Client: The target is a pantoate--beta-alanine ligase-like protein from Mesangiospermae.

Target sequence: MSLPINKSLSIAKFAVQTGQVSCKELINSVMQEISESGGKIDYAEIEDQESLEAVEEIKKPIVFCIAAWFGKVRLIDDIEISV

Starting nanobody, numbered sequentially: EVQLQASGGGLVQAGGSLRLSCAASGRTSDIFIVAWFRQAPGKEREFVTAILWSVPLTSYTDSVKGRFTISRDNAKNTVYLEMNSLKPEDTAVYYCATGELSLDITYNRPEDYDYWGQGTQVTVSS

Predicted structure:
């Protein structure tokens, strides 16, 4: 099995760096990719990198955190994404 | 390892159109991103456009937005570049390249791409 959380985070990085501003759409895209890889989302959250507060639009660097279950294994990873 | 074959270049008058193809073979399951770069004589290789392999997210350099369209046919392991409204400054050798999954990849940097095709010449006459 590949590293599906890394794939989803890499897709998110590309989307942000090419102009995606909606956290809702970005989270939905990641949830879809993980589901297609056989995972079940535990949480997917985007916070402002500096304030660590939840944001609706990506205007400044963010931290994107994901936890998902693949069978009985729970995987957690995050990525910092500069705008 | 991935092998790439770029094709479809040629001579065209300004305002014309061309369609480039980049066919991938080998370990195509390892592909994360495909990009087109171009290099004009005496200049550095520059980013033109990219598309993710598994989802249809794209990026374009500003000078080609609205004129160029990248697309993929994963059943044929092929990426296409439709080039419309061509200008003399689009004259270059066009290269396709692939990158594998990495959190460190920067989509518009040639050094972050793992495999490169042979170039195909596009010449736009005025």
């Amino acid at each position: 099995m590949s590293l599906p959380i890394n794939k989803s985070l890499s897709i998110a990085k590309f989307a942000v760096q090419t102009g995606q501003v909606s956290c809702k759409e970005l989270i939905n895209s990641v949830m879809q990719e993980i589901s297609e890889s056989g995972g079940k989302i535990d949480y997917a959250e985007i916070e402002d990198q500096e304030s660590l507060e939840a944001v609706e639009e990506i205007k400044k660097p963010i931290v994107f955190c994901i936890a998902a279950w693949f069978g009985k294994v729970r995987l957690i990873d995050d990525i910092e994404i500069s705008v | 390892e991935v092998q790439l074959q770029a094709s479809g270049g040629g001579l065209v008058q300004a305002g014309g159109s061309l369609r480039l193809s980049c066919a991938a073979s080998g370990r195509t399951s390892d592909i994360f991103i495909v990009a087109w770069f171009r290099q004009a004589p005496g200049k550095e290789r520059e980013f033109v456009t990219a598309i993710l392999w598994s989802v249809p997210l794209t990026s374009y350099t500003d000078s080609v937005k609205g004129r160029f369209t990248i697309s993929r046919d994963n059943a044929k392991n092929t990426v296409y570049l439709e080039m419309n409204s061509l200008k003399p400054e689009d004259t270059a050798v066009y290269y396709c390249a692939t990158g594998e999954l990495s959190l460190d990849i920067t989509y518009n940097r040639p050094e972050d791409y793992d495999y490169w095709g042979q170039g195909t010449q596009v010449t736009v006459s005025s």

Consultant: All structures and binding outcomes here are computed predictions, with nothing measured in an assay.

Client: Would L101Q/L103S/Y107M likely compromise the nanobody's hold on the target?

Consultant: Yes, severely, by prediction. In CDR3, L101 lies against target N6 and K7, L103 against L9 and S10, and Y107 against F14 and T18. The variant has no reliable placement, plausibly because it gives up two leucines and an aromatic ring at once.

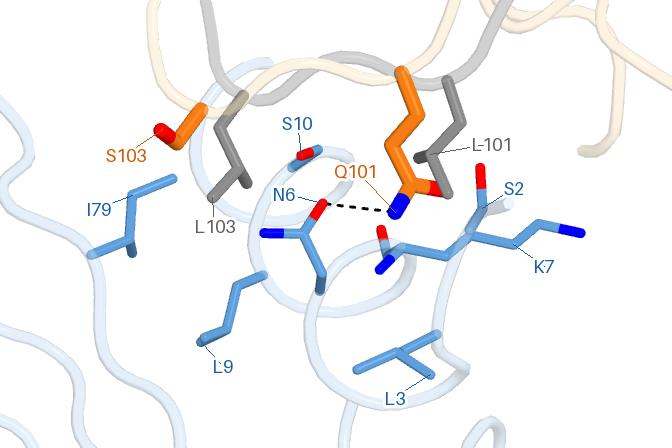
L101Q/L103S near target N6, K7, L9 and S10, with old side chains gray, new ones orange and target residues blue. These views use one predicted model apiece and draw its polar contacts as dashes; the text goes by what most predictions agree on, which may be fewer bonds.

Client: Would you keep the T58D/D104F variant or drop it?

Consultant: Keep it; predicted binding improves, making it the running best. In CDR3, D104 only grazes target K13, whereas F104 nestles against S10, K13 and F14. Position 58 in CDR2 stays peripheral, and binder S59 loses contact with target F14. Burying the new ring is the likelier benefit, though neither mutation is tried alone.

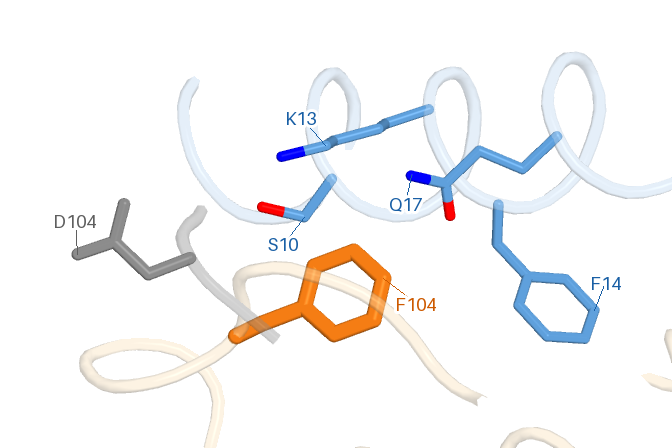
D104F beside target S10, K13 and F14.

Client: Is this binder improved by F32Y/F104G/I105V?

Consultant: It appears not; predicted binding falls sharply, with no dependable pose. Glycine removes the newly gained ring, and tyrosine adds a hydroxyl where CDR1's F32 meets target S10 and I11. Either could hurt. I105 bonds to target K13 through its backbone, which valine could also do.

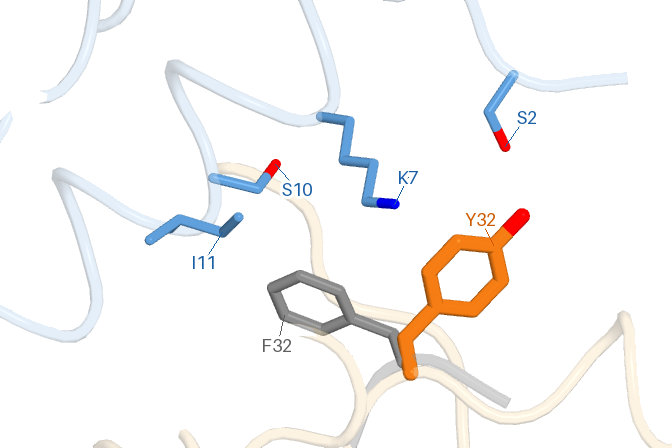
F32Y overlaid on the earlier pose, near target S10 and I11.

Client: Is I33A/F104W neutral as far as binding goes?

Consultant: No, it is predicted to be very detrimental. I33 in CDR1 and F104 both touch target F14. Alanine may leave a gap while tryptophan may fit poorly, but no trustworthy pose emerges to tell.

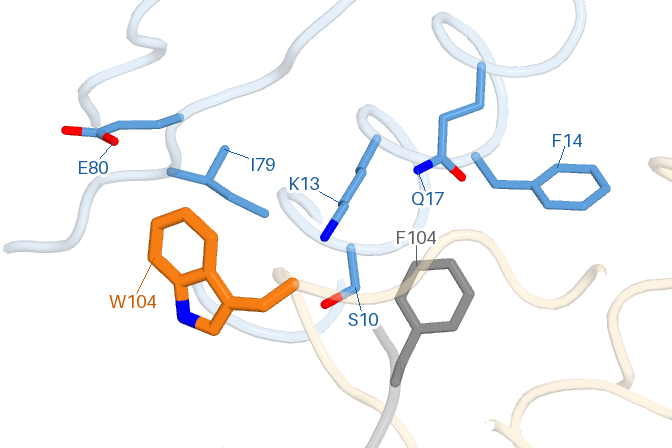
F104W overlaid on the earlier pose, near target S10, K13 and F14.

Client: Does L52I/S54M confer improved recognition of the target?

Consultant: No, modelled recognition is far worse, and the placement is uncertain. In CDR2, L52 rests on target I11 and F14, while S54 skims K7 and I11. Both replacements are hydrophobic, so the trouble may be shape: earlier branching at 52 or extra length at 54.

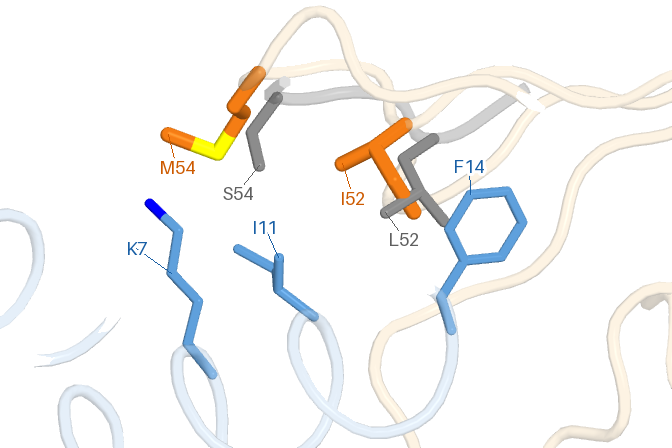
L52I/S54M near target K7, I11 and F14.

Client: Could F32L/Y107L boost affinity?

Consultant: No, expected affinity drops steeply, with no convincing pose. F32 covers target S10 and I11, and Y107 now spans F14, Q17 and T18. Leucine probably cannot reproduce the broad face of one or both rings.

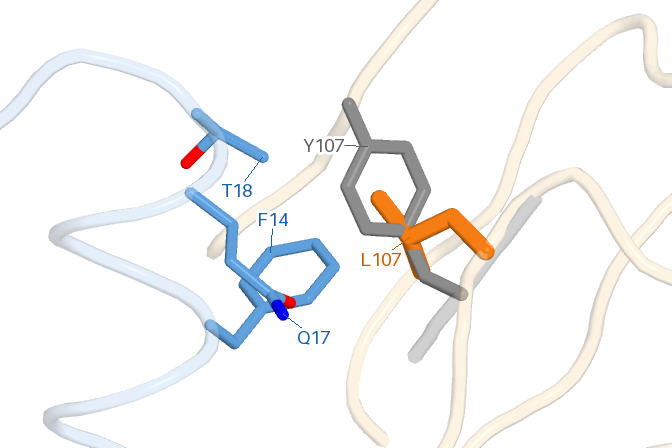
Y107L overlaid on the earlier pose, near target F14, Q17 and T18.

Client: Would S54N/L101H/Y107S likely loosen the binder's grip?

Consultant: Yes, the predicted loss is large, and the complex cannot be modelled reliably. Serine removes the ring at 107, histidine makes 101 more polar where leucine meets target S2 and K7, and asparagine enlarges 54. Their shares cannot be separated.

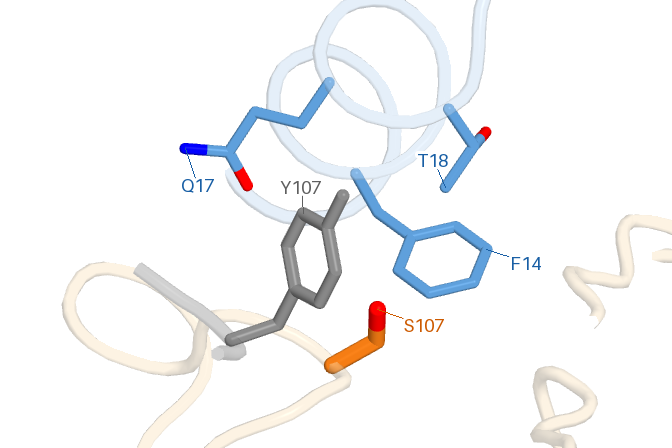
Y107S beside target F14, Q17 and T18.

Client: Would you keep or drop V55R/L57M/I105S?

Consultant: Keep it as the new running best; computed binding improves. In CDR2, position 55 trades valine's contact with target I11 for a salt bridge to E33. Flexible M57 reaches target I11, F14 and A15, where leucine meets only F14. S105 retains the backbone hydrogen bond to target K13 and adds one to Q17. Any of these could contribute.

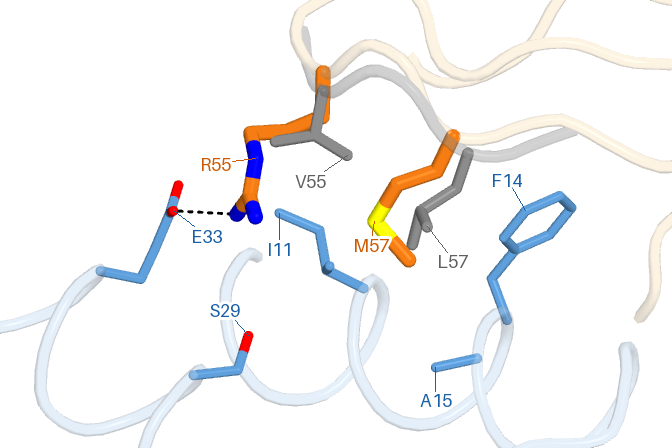
V55R/L57M near target I11, F14, A15 and E33.

Client: Is the binder improved by L101G/F104W/S105L?

Consultant: It appears not; predicted binding worsens. G101 gives up leucine's packing on target N6 and K7, W104 merely brushes K13, and L105 loses the bond to Q17. Binder S102 gains a backbone bond to target S10, and L103 settles against N6 and L9, apparently without compensating. The larger ring makes less contact here than phenylalanine.

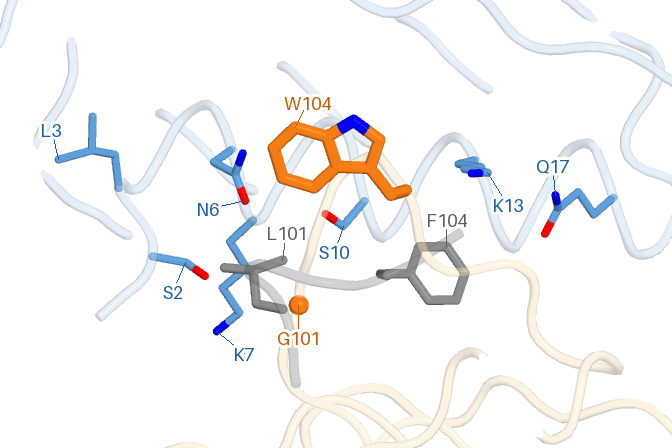
L101G/F104W near target N6, K7, S10 and K13.

Client: Is S54T/Y107Q a neutral change?

Consultant: No, the predicted harm is severe, leaving no credible pose. S54 now hydrogen-bonds to target K7, and threonine's extra methyl might disturb that. Glutamine removes the ring lying over target F14, Q17 and T18, a loss shared with earlier unfavorable candidates.

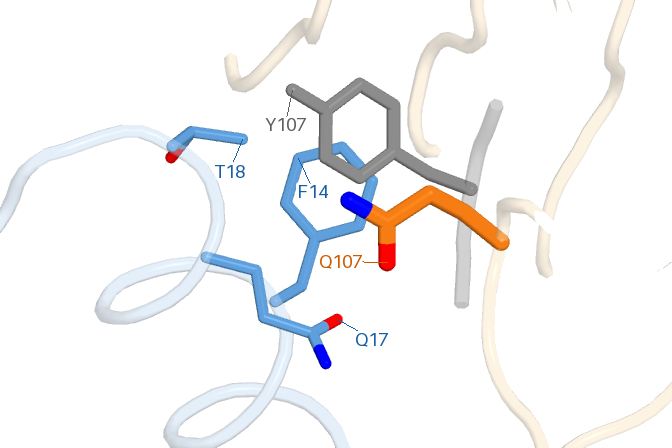
Y107Q beside target F14, Q17 and T18.

Client: Does L52T/S54E/F104I improve recognition?

Consultant: No, predicted recognition deteriorates greatly, with no settled placement. Threonine at 52 and isoleucine at 104 both offer less hydrophobic surface to target F14. Glutamate at 54 could in principle pair with target K7, but nothing here shows that it does.

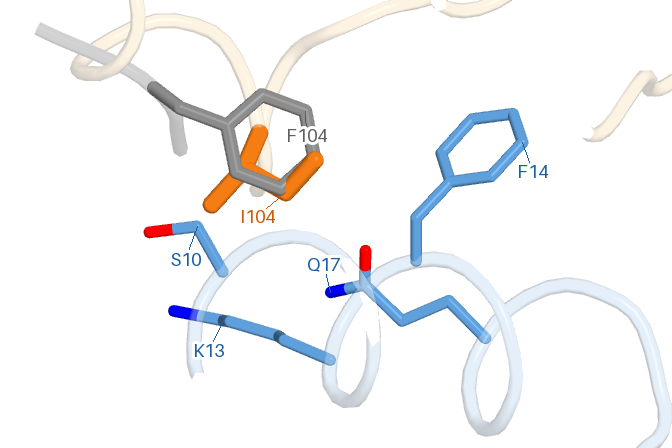
F104I beside target S10, K13 and F14.

Client: Could R55K/S59Y strengthen binding?

Consultant: No, it is expected to weaken binding greatly. Yet K55 keeps the salt bridge to target E33 and adds contact with I11, while Y59 in CDR2 touches T18 just as serine does. The contacts don't explain this result.

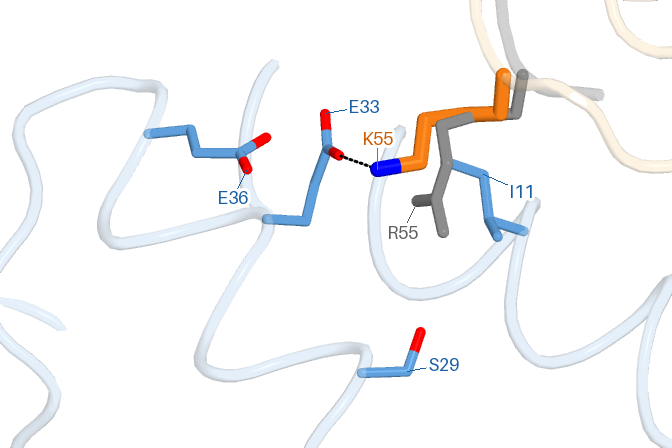
R55K near target I11 and E33.

Client: Would S102Y/L103S likely compromise the hold?

Consultant: Unlikely; the predicted hold tightens, and this becomes the running best. Neither CDR3 position has a steady contact beforehand. Afterwards, Y102 just grazes target L3 and S103 still has none. Replacing an idle leucine or reshaping the loop might help, but the contacts offer little explanation.

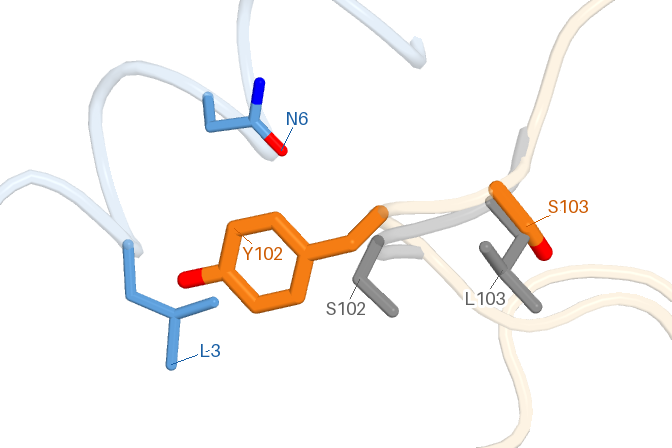
S102Y/L103S near target L3 and N6.

Client: Is F32Y/D58E one to keep or drop?

Consultant: Drop it; predicted binding suffers badly. Y32 loses phenylalanine's contacts with target S10 and I11, and E58 no longer brushes F14. The binder shifts, gaining a backbone bond from F104 to target K13 but losing S54's bond to K7 and L101's packing on N6 and K7. The added hydroxyl at 32 is the likelier cause, since position 58 hardly engages the target.

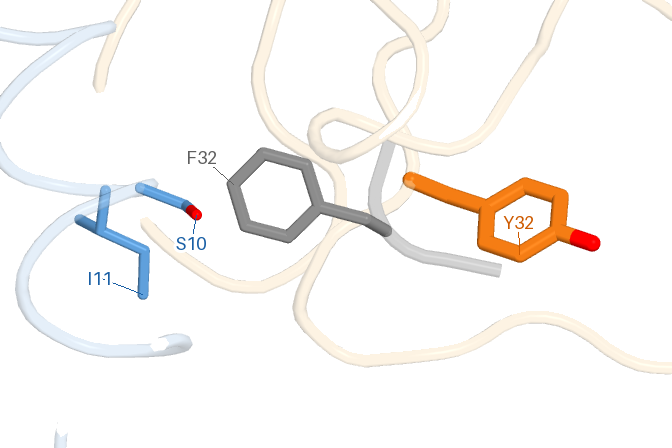
F32Y beside target S10 and I11.

Client: Is the design improved by F104G/S105Y?

Consultant: It appears not; computed binding is far weaker. G104 loses the ring's packing on target K13 and F14, and Y105 keeps the backbone bond to K13 but not Q17. Binder L101 also leaves target N6 and K7. An extra salt bridge from R55 to target E36 seemingly cannot offset this.

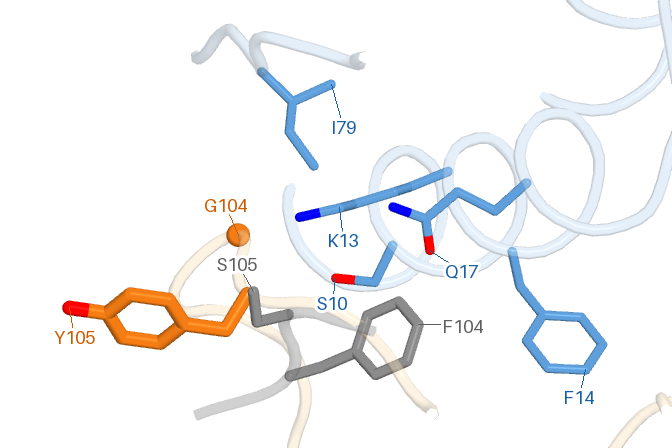
F104G/S105Y near target K13, F14 and Q17.

Client: Is L52K/S54N/M57I neutral for binding?

Consultant: No, it is predicted to be highly damaging, and no firm pose results. Lysine brings a charge to where L52 meets hydrophobic target I11 and F14. Asparagine may disrupt the bond to K7, and isoleucine may lack methionine's reach across I11, F14 and A15.

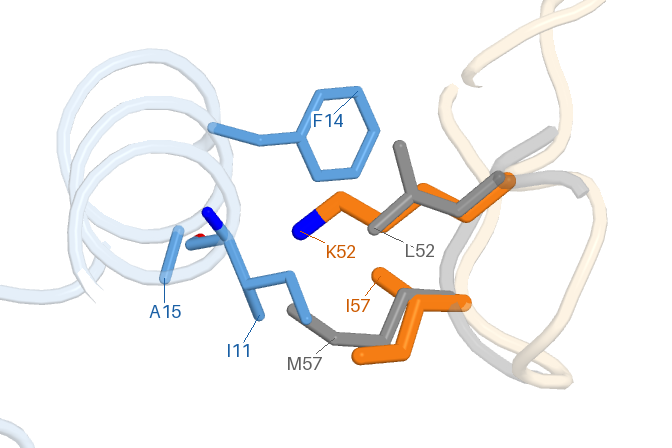
L52K/M57I overlaid on the earlier pose, near target I11, F14 and A15.

Client: Which design is best overall?

Consultant: The one carrying V55R/L57M/T58D/S102Y/L103S/D104F/I105S. It is predicted to bind far better than the start, with moderate confidence in its interface.

Final sequence: EVQLQASGGGLVQAGGSLRLSCAASGRTSDIFIVAWFRQAPGKEREFVTAILWSRPMDSYTDSVKGRFTISRDNAKNTVYLEMNSLKPEDTAVYYCATGELYSFSTYNRPEDYDYWGQGTQVTVSS

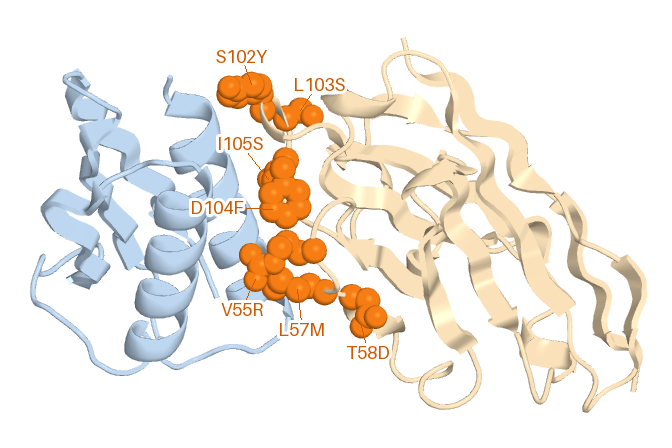
The final complex, with the target pale blue, the binder pale orange and side chains that differ from the start as orange spheres.

Client: What does this target want from a binder?

Consultant: The predictions favor hydrophobic cover for the helical face around target I11 and F14, supplied by binder F32, I33, L52, M57, F104 and Y107, with L101 against target L3, N6 and K7. Around that, they favor polar partners: a small hydrogen-bonding S54 for target K7, R55 for E33, and backbone bonds from S105 to K13 and Q17.

They disfavor losing the rings at binder 32, 104 and 107, adding a hydroxyl at 32, enlarging 54 or 104, and making 52 or 101 smaller or polar. Because the mutations always come in groups, these preferences for individual positions remain inferences.